# Mutating a minibinder against valine–tRNA ligase

A lone tyrosine stands out among the leucines, isoleucines and valines of this binding site. It belongs to a valine–tRNA ligase from a marine sediment metagenome, and the sequence here may be just one domain of it. The binder has 66 residues and two helices.

Target: MRSEMGVAPEKRIDLYLKSPHKEKLNLLRENRSYIANLVRTEKLIIGEKIAKPTGSISSLVDDIDIFIPLKSQRGFDKERKRLKENLATIEKELKNLEKKLLSKDFIRKAPSEIVRKEKKKNSSLRSRAGKLKRMLREIQKI

Starting binder: MDYDFFFAAILLIAELIKLLIKASGASGKGGSSRRRSRRRIRAALERAFRYFERRFRRAAEDARPD

This is the structural model for those sequences.
């Protein structure tokens, strides 16, 4: 797949560069336009006292902190919230099912087909919960 | 989905800053050695820029909404 000439990337990033050392700040500032051009920044902040922006990814090179806020943070927050709600619902159902399946009265008194269906449902819900937990871990790394 | 774009960007910026720090230390030396170091660093930065531009463009194309 090849990008056509004239199709420009529409996304620009905000970039924060933090260092406690004046020499490092001067180096970054002297190269400001090169840095901004390379990464197509909308906002480039270079300073000694910068709070990490909410919802940013970060890296550290020497003693220079690099922060990039995720501009589509609202989309990720919405997806993260949706996954958390789904997981909470499934975990509640699992807790109730596990109580049933540990009950000797239920195992003895319920028809075997009903017990089998509850065990299958438990296995299905455990699989779904595992997938949701994995997805949440990936989103939280951002 | 812009995860690849932002991760590529922060990695490239980290490499750029490593190169800038290296260039700052190397450029403290004299004469013709300084000039050669600057040329090598500029060439490396241009290669990193082209690599980032390709990755950035690919990530933007893969993330294009529709």

Every structure and outcome below is computed, and nothing is measured. Each mutant is built on the current lead and compared with it.

## Ile21→Leu

What does Ile21→Leu do in the binder's first helix? Predicted affinity is about the same, so the starting design stays. Isoleucine only grazes target Leu27, Val61, Asp62 and Ile64. Leucine settles against target Lys24 and Ile64, but binder Leu20 loses target Ile35, perhaps cancelling any gain.

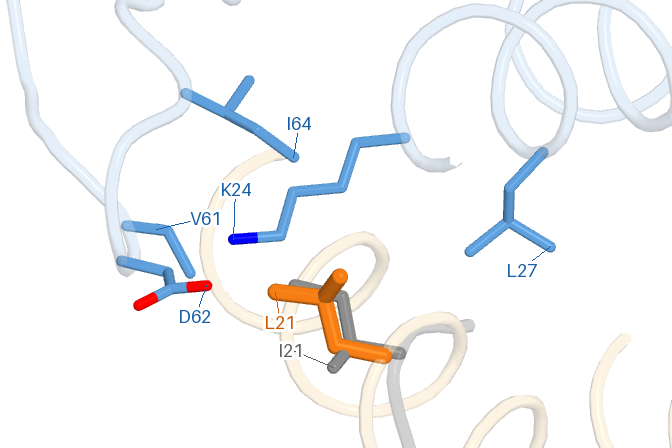
Ile21→Leu, with the old side chain gray, the new one orange, and target Lys24, Leu27, Val61, Asp62 and Ile64 blue. Each close-up shows one of several predicted models, with close polar atoms joined by dashes; only those that persist from model to model count as bonds in the text.

## Tyr3→Leu

How does Tyr3→Leu fare at the start of that helix? Predicted affinity is higher, and this mutant becomes the current lead. Tyrosine rests on target Phe76 alone, whereas leucine also reaches Leu70, Glu79 and Leu83. Binder Met1 picks up target Gln73 and Phe76. A compact aliphatic side chain seems to fit this corner better, even though binder Asp2 now sits near the like-charged target Glu79.

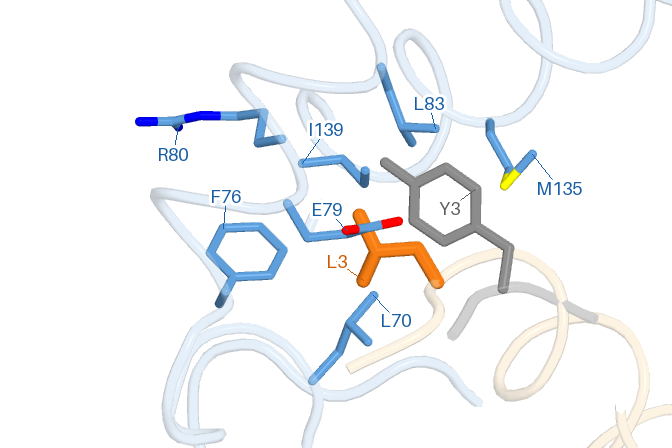
Tyr3→Leu among target residues including Leu70, Phe76, Glu79 and Leu83.

## Asp4→Phe/Leu20→Ala

What happens with Asp4→Phe/Leu20→Ala? The pair has lower predicted affinity and is dropped. Position 4 touches target Met135 either way. Farther along the first helix, Leu20 lies against target Leu27 and Asn31, while alanine scarcely reaches Leu27. That lost packing is a plausible cause, though neither mutation is tested alone.

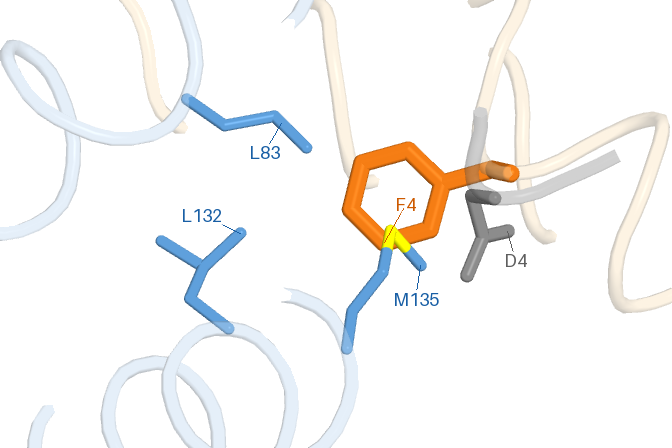
Asp4→Phe with target Leu83, Leu132 and Met135.

## Leu20→Ile/Phe49→Tyr

Does Leu20→Ile/Phe49→Tyr, one mutation per helix, make a difference? Predicted affinity hardly moves, and the lead stands. Ile20 keeps target Leu27 and Asn31 and adds Ile35, while either ring at position 49 covers target Leu38. Both swaps largely preserve the existing chemistry.

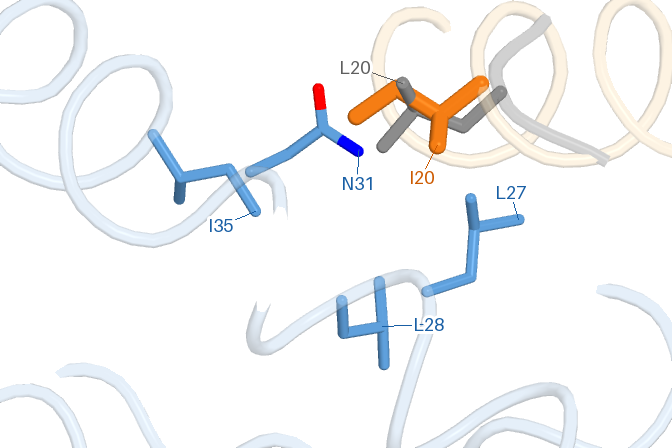
Leu20→Ile with target Leu27, Leu28, Asn31 and Ile35.

## Ile13→Val/Phe56→Tyr

What about Ile13→Val/Phe56→Tyr? This mutant roughly matches the lead in predicted affinity and is not kept. Although one carbon smaller, valine still meets target Leu15, Val39 and Ile66. Position 56, on the second helix, has no lasting target contact before or after.

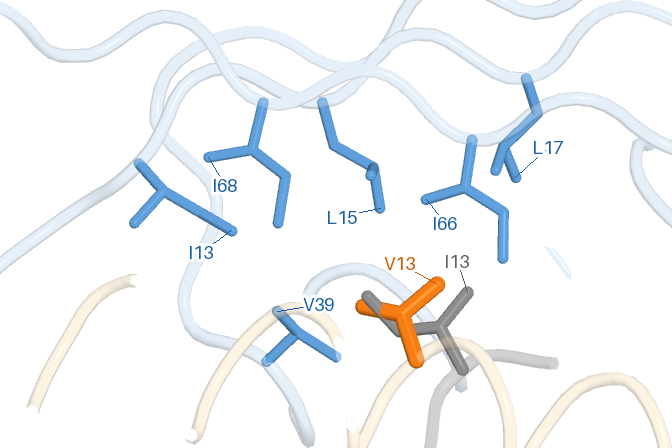
Binder Ile13→Val with target residues including Leu15, Val39 and Ile66.

## Leu20→Ile

How does Leu20→Ile behave alone? Predicted affinity is essentially unchanged, so leucine stays. The side chain holds on to target Leu27 and trades Asn31 for Ile35, suggesting that this patch accepts either branched shape.

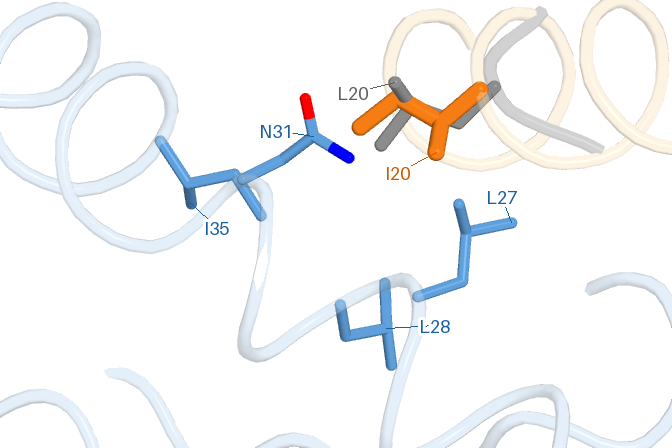
Leu20→Ile beside target Leu27, Leu28, Asn31 and Ile35.

## Lys18→Arg

Does Lys18→Arg matter in the first helix? It leaves predicted affinity about level and is set aside. Both residues lean on target Val61, probably through the hydrocarbon stretch that each carries below its positive charge.

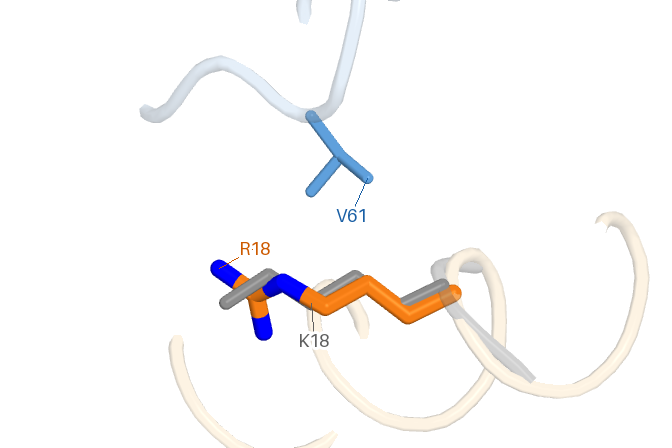
Lys18→Arg beside target Val61.

## Phe6→Tyr/Asp62→Glu

What comes of Phe6→Tyr/Asp62→Glu? There is no clear change in predicted affinity, and the lead remains. Tyr6 retains target Ile13, Ile68 and Leu70, gives up Gln73, and hydrogen-bonds to the backbone of Lys71. A hydroxyl must shed water to make such a bond, so the net gain can be small. Binder position 62 has no steady partner on the target in either form.

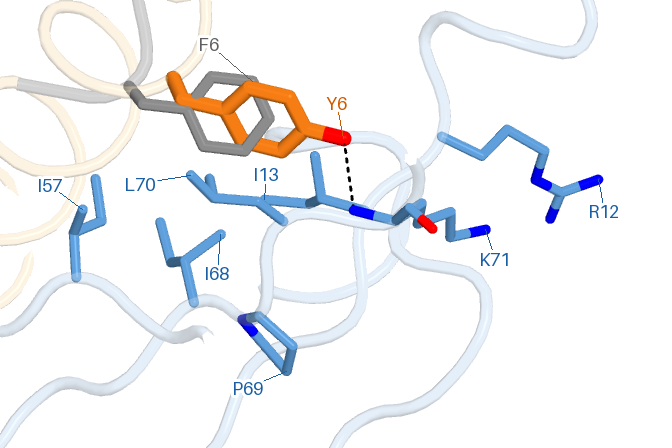
Phe6→Tyr with target residues including Ile13, Ile68, Leu70 and Lys71.

## Ile13→Leu/Ile17→Arg

How does the middle of the first helix respond to Ile13→Leu/Ile17→Arg? Predicted affinity is far lower, and the mutant is discarded. In the lead, binder Ile13 contacts target Leu15, Val39 and Ile66, and binder Ile17 contacts target Val61, Ile64 and Ile66. The mutant cannot be placed reliably, so its contacts are unknown. Forcing a charge into this oily patch is the likely problem, but the leucine may contribute.

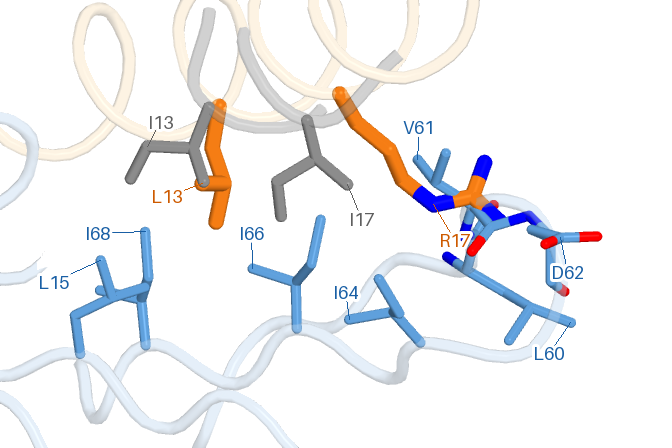
Ile13→Leu/Ile17→Arg laid onto the lead's pose, with target residues including Leu15, Val61, Ile64 and Ile66.

## Phe6→Tyr/Phe49→Tyr

What does the combination Phe6→Tyr/Phe49→Tyr give? It gives higher predicted affinity, and both mutations join Leu3 in the current lead. Tyr6 again keeps target Ile13, Ile68 and Leu70 while adding the bond to the Lys71 backbone. Tyr49 sits on target Leu38, as phenylalanine does. Elsewhere, binder Leu3, Leu16 and Phe56 gain target Ile139, Ile35 and Val39, respectively.

Each tyrosine has already appeared in a neutral pair, so neither can take the credit alone. They may together help seat the two helices.

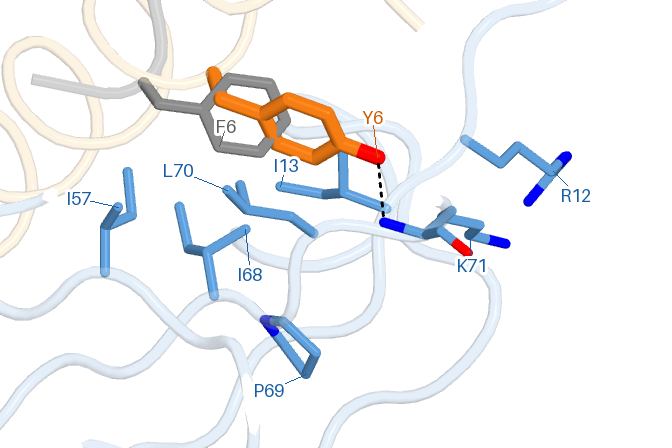
Phe6→Tyr near target residues including Ile13, Ile68, Leu70 and Lys71.

## Ala9→Leu/Ile41→Leu

Where does Ala9→Leu/Ile41→Leu land? Its predicted affinity is lower than the lead's, so neither mutation is kept. Ala9 just brushes target Ile68, while leucine presses against target Ile13 and Ile68. However, binder Tyr6 loses its hydrogen bond, and position 41 on the second helix lets go of target Leu27. Crowding near Tyr6, the lost packing, or both could be responsible.

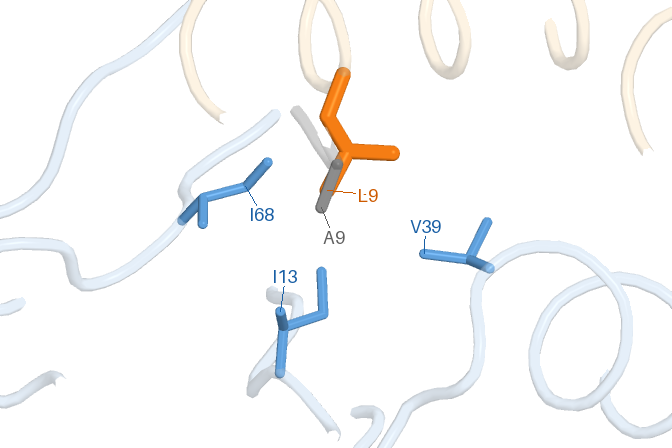
Ala9→Leu with target Ile13, Val39 and Ile68.

## Glu46→Met

Does Glu46→Met on the second helix change anything? Predicted affinity stays about where it is, and the lead is retained. Neither side chain engages the target steadily, which probably explains why removing the charge does so little.

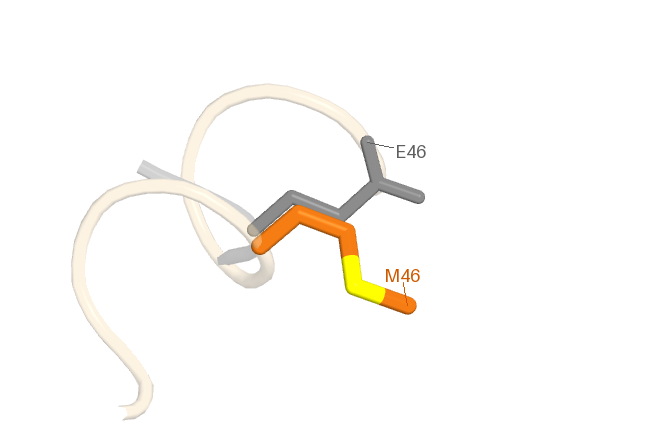
Glu46→Met, with no target residue close enough to draw.

## Asp2→Ser/Ile10→Leu

What is the effect of Asp2→Ser/Ile10→Leu? Lower predicted affinity rules the pair out. In the binder's opening loop, Asp2 has no stable contact, and serine only skims target Phe76 and Glu79. Leu10 touches the same target residues as Ile10: Ile57, Ser58, Ser59, Ile66 and Ile68. These contacts do not explain the drop.

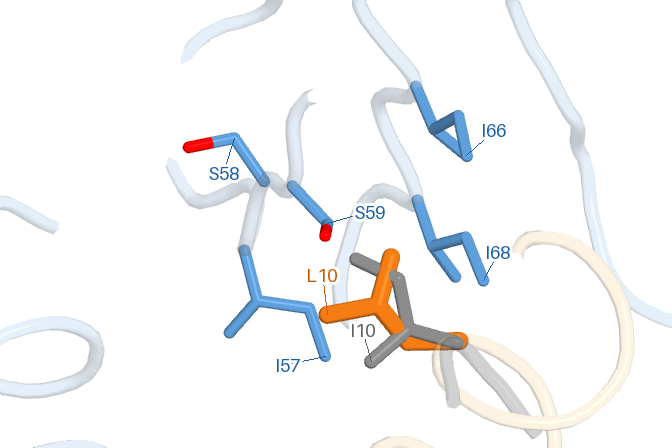
Ile10→Leu with target Ile57, Ser58, Ser59, Ile66 and Ile68.

## Phe5→Lys

How does Phe5→Lys play out early in the first helix? Predicted affinity is much lower, so phenylalanine stays. Its ring lies against target Lys11 and Ile13, while lysine finds no steady partner. More distant contacts vanish too, including binder Ile17 with target Ile64. The mutation probably removes a hydrophobic anchor, and the new charge may also repel target Lys11.

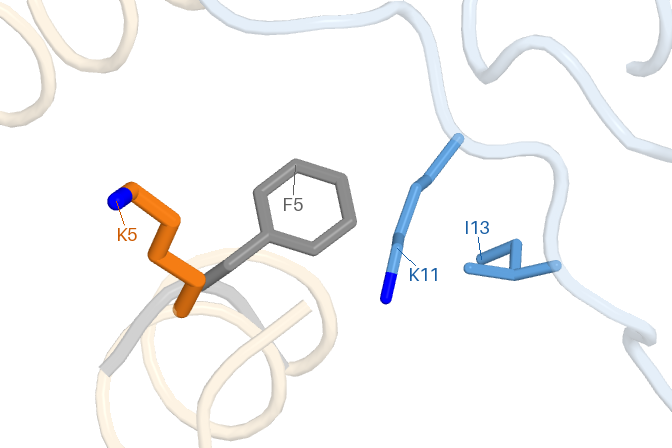
Phe5→Lys with target Lys11 and Ile13.

## Phe56→Tyr

What does Phe56→Tyr do by itself? Predicted affinity comes out lower, and the lead holds. Phe56 now rests on target Val39, a contact that tyrosine loses, and binder Phe52 also leaves target Leu38. The earlier, neutral pair containing this mutation starts from a lead without the Val39 contact, so the hydroxyl may be costly only when the ring is engaged.

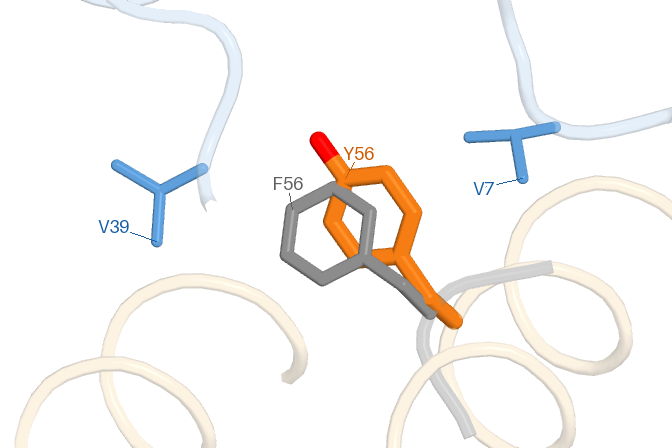
Phe56→Tyr with target Val7 and Val39, the old binder laid onto the new pose.

## Ile10→Leu

What happens with Ile10→Leu alone? The mutant is lower in predicted affinity and is not carried forward. Leucine keeps target Ile57, Ser58, Ser59, Ile66 and Ile68, but the binder shifts its pose. Both mutants with Leu10 fall behind, suggesting that isoleucine's branch close to the backbone fits these strands better.

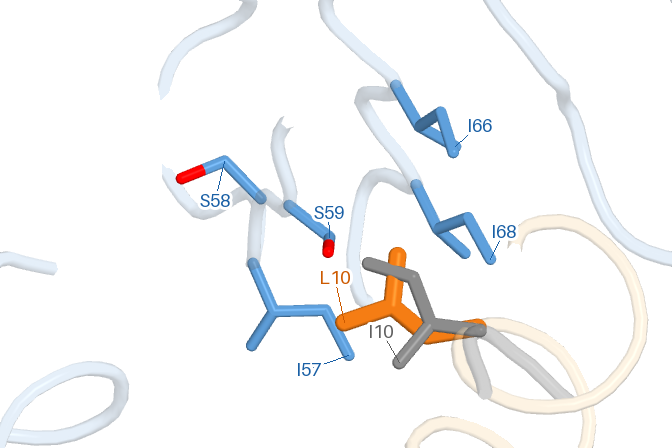
Ile10→Leu against target Ile57, Ser58, Ser59, Ile66 and Ile68.

## What this target wants

The best design carries Tyr3→Leu/Phe6→Tyr/Phe49→Tyr. Its predicted affinity is far higher than the starting binder's, and its interface is modelled with confidence.

Final binder: MDLDFYFAAILLIAELIKLLIKASGASGKGGSSRRRSRRRIRAALERAYRYFERRFRRAAEDARPD

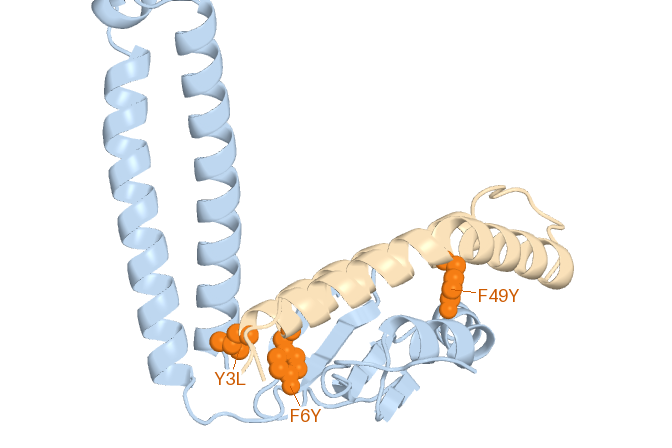
The final complex, with the target pale blue, the binder pale orange, and Tyr3→Leu/Phe6→Tyr/Phe49→Tyr as orange spheres.

The predictions favor a long hydrophobic face on the binder's first helix. Ile10, Ile13 and Ile17 cover the target's strands, while Phe5 lies on target Lys11 and Ile13. Binder Phe7, never mutated here, reaches target Ile57, Met135, Glu138 and Ile139. Position 3 does better with leucine than tyrosine, and position 20 accepts leucine or isoleucine.

On the second helix, aromatic rings at 49, 52 and 56 cover target Leu38 and Val39. Tyrosines at binder positions 6 and 49 are favored together, with Tyr6 bonding to the target backbone.

The predictions argue against lysine at 5, leucine at 10 and tyrosine at an engaged position 56. Less certainly, because these mutations come in pairs, they also discourage a charge at 17, extra bulk at 9 and a small residue at 20. Both of the largest predicted losses involve replacing a hydrophobic contact residue with a charged one.